# Mutating a minibinder against a WYL domain-containing protein

The target is a WYL domain-containing protein from the Patescibacteria group: MNPVLIETIRKAVEARRPISFEYEKEGKVCGERIGNPHVVFAGKTRDGIPRVWIHVVQTGGVSDTLDDFPEWRMFIGEFIRNVVVLEDERQFEVFDGYNPDSHIYTGTEILAKI

The starting binder is: GEAELRRLFDEILALYRSDAPDALARAQRVYAEFLALYERLIPVATPGEKVRQKAMYHEARPIVQAFKAMSEN

Predicted structure:
């Protein structure tokens, strides 16, 4: 895991700044994604593989599904590339229905959240 | 009505916590039932019911999506 990349995203969460990034994972479409990161958290997969996840509301860019943006997406930090914090853009509004105490994060280590 | 919606929501949460190998598939099926019921209830819900029912929907949807994503290696 690239600690500089994770720290960059953590700061974007805390400052409520949008990010531009790419996601390089087998079977996923390549290209730019733009979104509003809400939570960075660490845990393990069912098979015991340690992961850092970033819970993002994707607002633009490429997608593997036909769902319209904005939409919740979960990204594995190890596969995120080329993060740019969009500092010239306004602070994003917290997405409707965001629950910082969601059961999603139960049993995980929160590294940053709004 | 709302009692049935809450029962489906609670079942999704139980499946999210479950170690059963088919838990994700079952959660997706329960979520489809939850969503169908939600869509029938919302147009006729009172303002108080809408607040509670929308809160359940806004929590359930990202839980099911996260369940799928976190099940991937």
């Amino acid at each position: 895991m690239n600690p500089v990349l994770i720290e960059t995203i953590r700061k974007a969460v805390e400052a409520r700044r949008p990010i531009s990034f790419e996601y390089e994972k087998e079977g996923k479409v390549c290209g730019e994604r733009i979104g509003n990161p809400h939570v960075v958290f660490a845990g393990k997969t069912r098979d015991g593989i340690p992961r850092v996840w970033i819970h993002v509301v994707q607002t633009g860019g490429v997608s593997d599904t036909l769902d319209d943006f904005p939409e919740w997406r979960m990204f594995i930090g190890e596969f995120i590339r080329n993060v740019v914090v969009l500092e010239d853009e306004r602070q994003f509004e917290v997405f409707d229905g965001y629950n910082p105490d969601s059961h999603i994060y139960t049993g995980t280590e929160i590294l940053a959240k709004i | 009505g709302e009692a049935e919606l809450r029962r489906l929501f609670d079942e999704i949460l139980a499946l999210y916590r479950s170690d059963a190998p088919d838990a994700l598939a079952r959660a997706q099926r329960v979520y489809a039932e939850f969503l169908a019921l939600y869509e029938r209830l919302i147009p006729v819900a009172t303002p108080g019911e809408k607040v509670r029912q929308k809160a359940m929907y806004h929590e359930a949807r990202p839980i099911v999506q996260a369940f799928k994503a976190m099940s991937e290696n």

All structures and binding effects described here are computed predictions, not measurements.

Design 1. The starting binder, our first parent, receives Leu13Gly, Pro21Asp and Asn73Met. In helix 1, Leu13 rests on the target's His103, while loop residue Pro21 has no steady contact. The terminal Asn73 hydrogen-bonds to target Asp47 and Arg51 and touches Ile49. On this prediction, the mutations would make binding much weaker. No reliable pose emerges. Glycine may strip packing from His103 and loosen the helix, but the three effects cannot be separated.

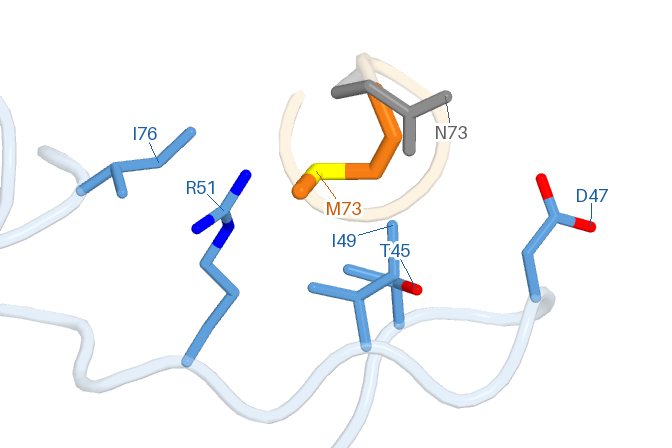
Asn73Met beside target Asp47, Ile49 and Arg51, with the old side chain gray, the new one orange and target residues blue. These views use one predicted model apiece and draw its polar contacts as dashes; a bond that most other predictions lack is treated as absent in the text.

Design 2. Arg61Leu and Met70Phe alter helix 3, where Arg61 forms a salt bridge with target Glu71 and Met70 lies against target Phe41 and Trp53. The predicted affinity trails the parent's. Phe70 keeps those aromatic neighbors, but Leu61 merely leans on Glu71, and the binder's Gln65 loses its hydrogen bond to that glutamate. Losing the charge pair is a plausible cost.

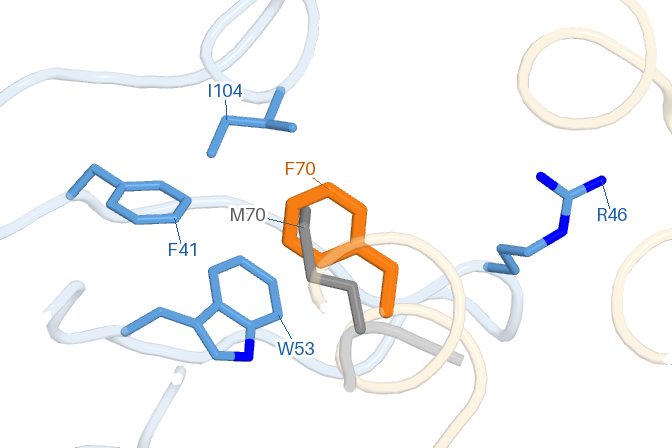
Met70Phe with target Phe41, Arg46, Trp53 and Ile104.

Design 3. Met70Trp alone changes the side chain that meets target Phe41 and Trp53. Put simply, the binder is expected to stick far less tightly. It has no dependable placement, perhaps because tryptophan's fused rings are too broad for this site.

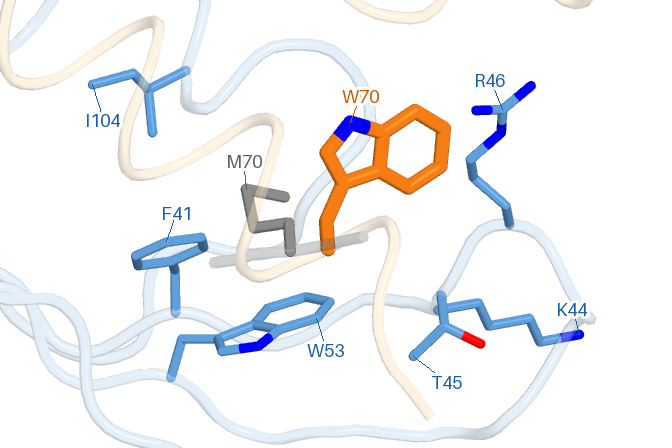
Met70Trp near target Phe41, Arg46, Trp53 and Ile104.

Design 4. Tyr16Phe is paired with Phe67His. Tyr16, in helix 1, touches target Ile104 and hydrogen-bonds to its backbone, while Phe67, in helix 3, only grazes target Arg46. On this prediction, the pair would strengthen binding, and it becomes the parent. Phe16 still covers Ile104 without the hydroxyl, and His67 hydrogen-bonds to Arg46. A polar ring may suit arginine better, though neither mutation is tested alone.

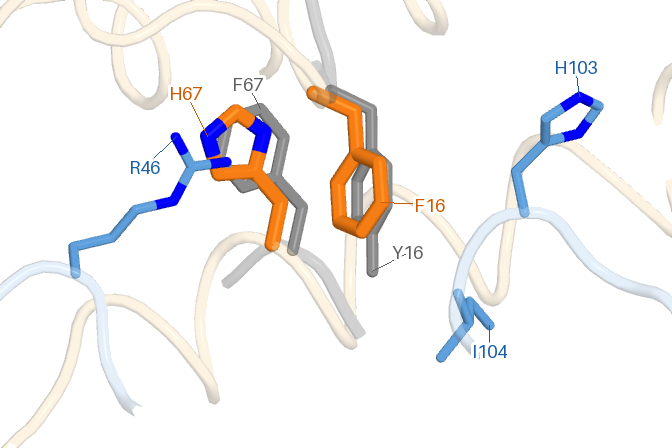
Tyr16Phe and Phe67His with target Arg46, His103 and Ile104.

Design 5. Pro62Phe replaces a helix 3 proline that touches target Trp72. The modelled affinity far exceeds the parent's, so this mutation is carried forward. Phe62 reaches the target's His55, Gly97 and Ile104 as well as Trp72, and the binder's Gln65 gains a hydrogen bond to the Trp72 backbone. The ring probably fills space that proline leaves empty, and restoring a backbone NH may steady the helix.

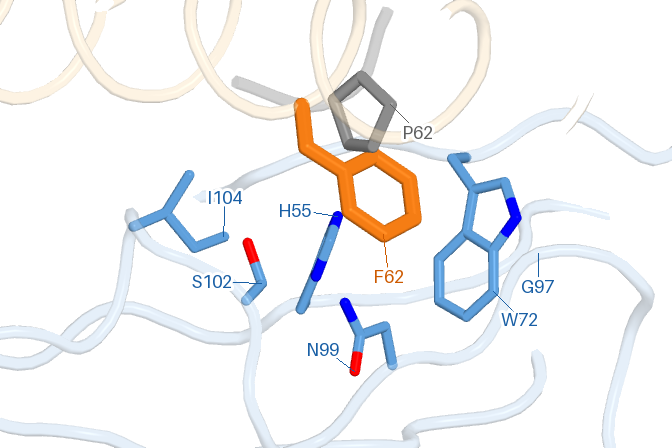
Pro62Phe among target His55, Trp72, Gly97 and Ile104.

Design 6. Leu13Tyr, Glu59Gln and Gln65Leu come together. Leu13 contacts target His103. In helix 3, Glu59 now hydrogen-bonds to target Ser102 and the His103 backbone, and Gln65 to the Trp72 backbone. Put simply, the computed grip is much looser. Tyr13 still meets His103, but Gln59 only brushes target Asn99, and Leu65 lies on target Trp72 and Arg73 with no polar group to offer. The lost hydrogen bonds are a likely cause.

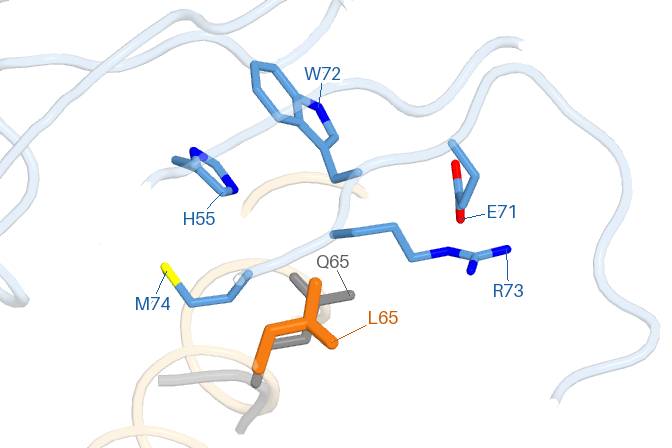
Gln65Leu beside target His55, Glu71, Trp72 and Arg73.

Design 7. Phe16Ile and Ala66Leu change residues that both touch target Ile104. Phe16 also bonds through its backbone to target Arg46, and Ala66, in helix 3, contacts target Met74. On this prediction, binding would be far weaker. The pose is unresolved. Leucine may crowd a spot that alanine fits closely, although losing the ring at 16 could also matter.

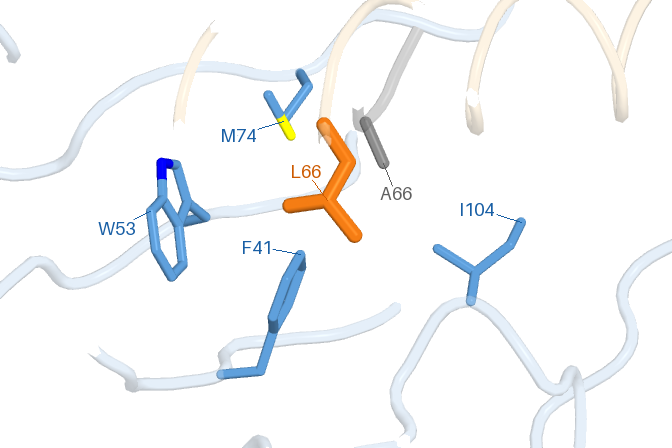
Ala66Leu with target Phe41, Trp53, Met74 and Ile104.

Design 8. The mutations are Thr46Ser, Phe62His and Met70Tyr. The binder's Thr46 sits in a loop without steady contact. Phe62 lies among target His55, Trp72, Gly97 and Ile104, while Met70 touches target Trp53 and shares a backbone hydrogen bond with Arg46. The predicted affinity exceeds the parent's, making this the new parent. Ser46 stays uninvolved. His62 keeps most of the ring packing and hydrogen-bonds to the target's Gly97 backbone. Tyr70 packs against target Phe41, Trp53 and Met74 and hydrogen-bonds to the Ile104 backbone. Both rings seem to combine filling space with satisfying a backbone polar group, something Phe70 in design 2 could not do with its side chain. The credit remains shared.

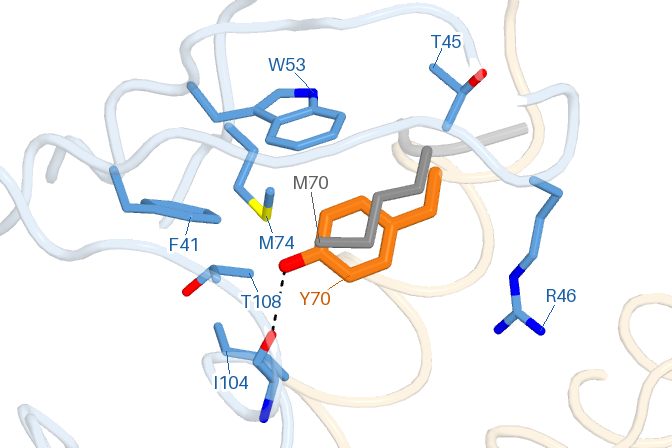
Met70Tyr among target Phe41, Arg46, Trp53, Met74 and Ile104.

Design 9. Arg17Asn, Ala66Val and Asn73Lys are combined. Arg17, in helix 1, skims target His103, while Ala66 touches target Ile104 and Asn73 touches target Ile49. Put simply, the binder is predicted to hold much less tightly. Asn17 has no lasting contact, Val66 meets Met74 and Ile104, and Lys73 forms a salt bridge with target Asp47. Despite these gains, the binder's Ala69 loses target Met74 and Tyr70 loses target Phe41, suggesting that valine's bulk may displace the helix.

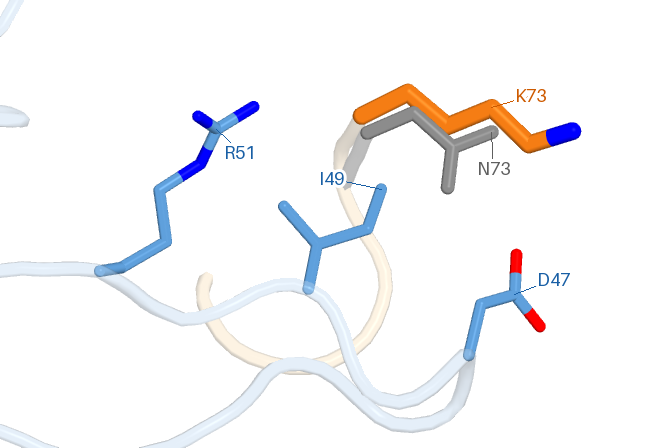
Asn73Lys near target Asp47, Ile49 and Arg51.

Design 10. Leu13Val, Glu59Ala and Ala66Leu alter, respectively, the contact with target His103, the hydrogen bonds to Ser102 and His103, and the contact with Ile104. On this prediction, they would weaken binding greatly. No convincing complex forms. Alanine cannot replace glutamate's hydrogen bonds, and Leu66 is again a suspect.

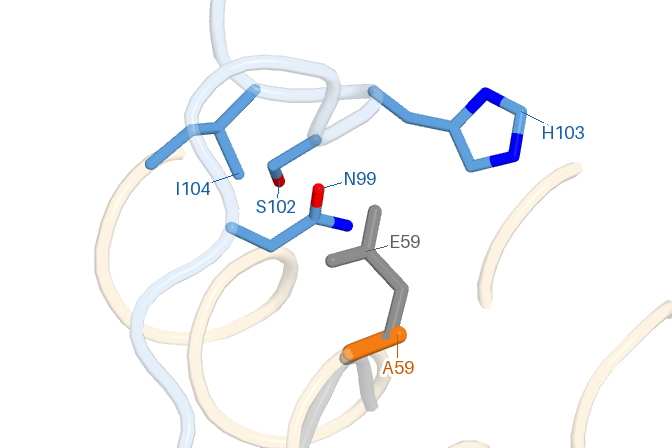
Glu59Ala, laid onto the parent's pose, with target Asn99, Ser102, His103 and Ile104.

Design 11. Leu13Asn and Ala69Gly change the residues resting on target His103 and Met74, with Ala69 near the end of helix 3. The computed affinity falls far below the parent's. The binder's position is uncertain. Both mutations remove nonpolar surface and are less favorable in helices, so packing and folding may suffer together.

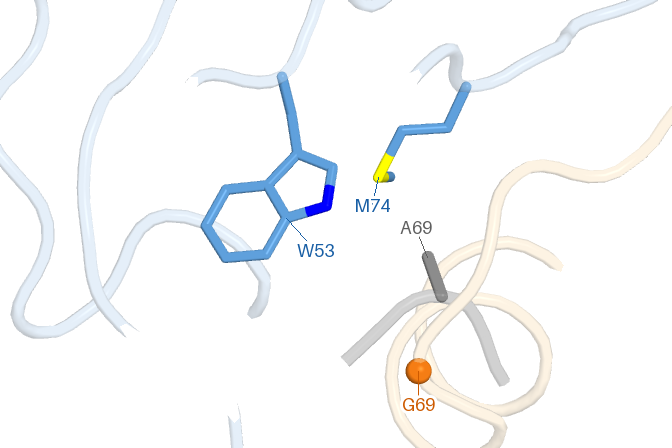
Ala69Gly beside target Trp53 and Met74.

Design 12. Asp19Leu changes a loop residue with no steady partner, and Glu59Pro replaces the glutamate bonded to target Ser102 and His103. Put simply, the modelled binder sticks far less tightly. Leu19 just reaches target Arg46, and Pro59 makes no stable contact. Proline removes the hydrogen bonds and may also distort helix 3.

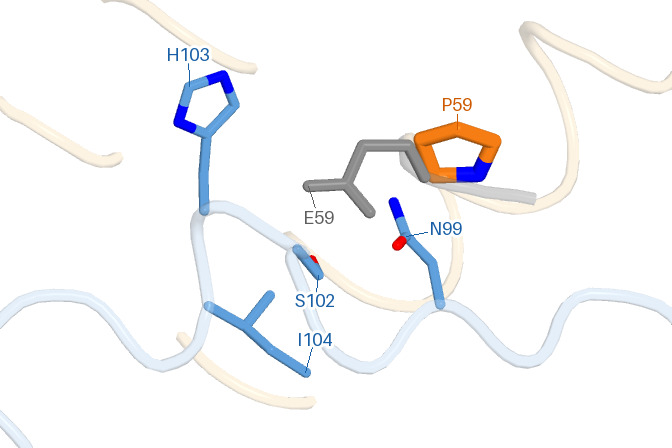
Glu59Pro near target Asn99, Ser102, His103 and Ile104.

Design 13. Arg17Lys and Ala66Ser modify a glancing contact with target His103 and the packing against target Ile104. On this prediction, binding would be much weaker. No trustworthy pose is found. Since lysine preserves the charge, the likelier cause is a hydroxyl pressed against a nonpolar surface, though this is not isolated.

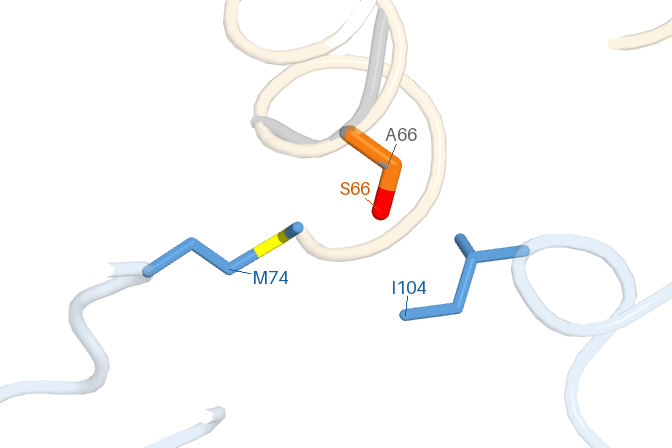
Ala66Ser, laid onto the parent's pose, with target Met74 and Ile104.

Design 14. Glu59Ser alone shortens the side chain that packs against and hydrogen-bonds to target Ser102 and His103. The expected affinity trails the parent's by a wide margin. The binder finds no settled placement, and here the loss belongs to position 59. Serine is probably too short, and since design 6's similarly sized glutamine also loses the bonds, the carboxylate itself may matter.

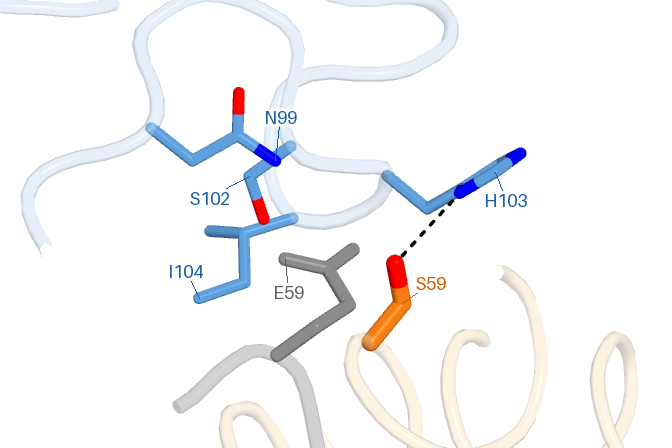
Glu59Ser with target Asn99, Ser102, His103 and Ile104.

Design 15. Glu59Ile, Ile63Ser and Gln65Asn all fall in helix 3. Glu59 bonds to target Ser102 and His103, and Ile63 rests on His103. Gln65 hydrogen-bonds to target His55 and the Trp72 backbone while touching Arg73 and Met74. Put simply, the predicted hold is far weaker. With no credible pose, the cause is uncertain, but losing Glu59 could suffice, so little is learned about the other positions.

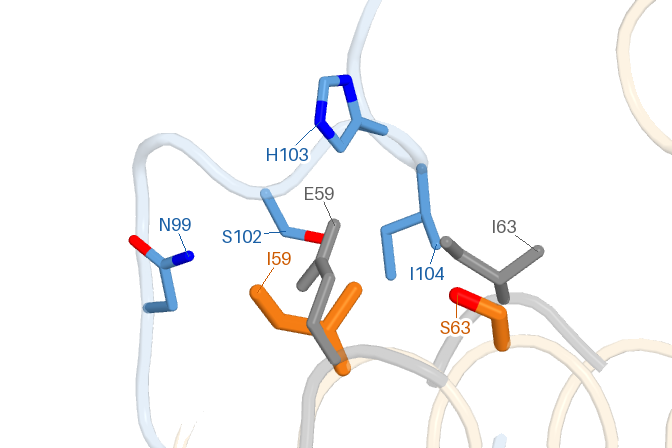
Glu59Ile and Ile63Ser, laid onto the parent's pose, near target Ser102, His103 and Ile104.

Design 16. Asn73Thr changes the terminal residue, which touches target Ile49. On this prediction, binding would be about the same, and the parent stays. Thr73 lightly brushes target Asp47, Ile49 and Arg51, suggesting that this edge of the interface tolerates another small polar residue.

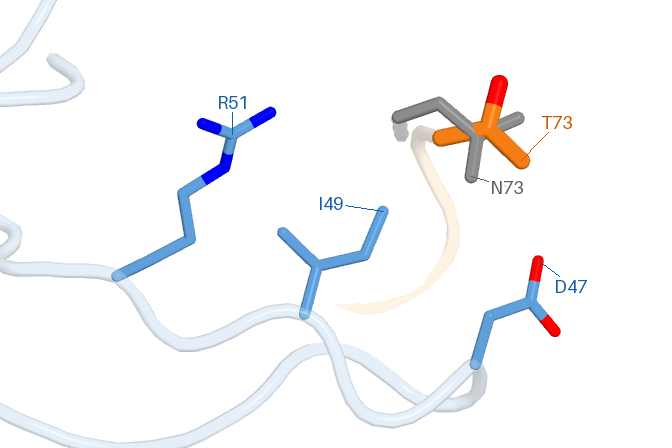
Asn73Thr beside target Asp47, Ile49 and Arg51.

The best overall is design 8, which carries Tyr16Phe, Thr46Ser, Pro62His, Phe67His and Met70Tyr and is predicted to bind far more strongly than the starting binder: GEAELRRLFDEILALFRSDAPDALARAQRVYAEFLALYERLIPVASPGEKVRQKAMYHEARHIVQAHKAYSEN

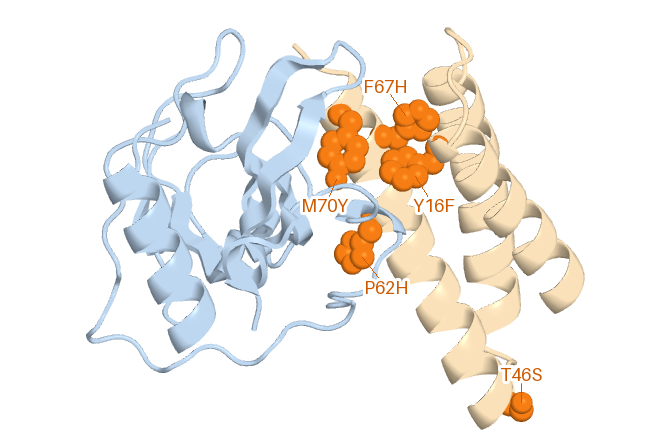
The final complex, with the target pale blue, the binder pale orange and the side chains that differ from the start as orange spheres.

The predictions favor a binder that presents helix 3 to the target, supported by Leu13 and Phe16 of helix 1 on target His103 and Ile104. The clearest preferences, each seen in a single mutation, are glutamate at binder position 59, facing target Ser102 and His103, and an aromatic ring at 62, among target His55, Trp72, Gly97 and Ile104. In the best combination that ring is histidine, accompanied by Tyr70 against target Phe41, Trp53 and Met74, and both hydrogen-bond to the target backbone.

On evidence from combined mutations only, the predictions also favor keeping Leu13, the small nonpolar Ala66 and Ala69 against target Ile104 and Met74, Arg61 opposite target Glu71, and Gln65 for its hydrogen bonds. Position 73 accepts asparagine or threonine. They argue against replacing Glu59, leaving proline at 62, placing tryptophan at 70 and, more tentatively, adding bulk or polarity at 66.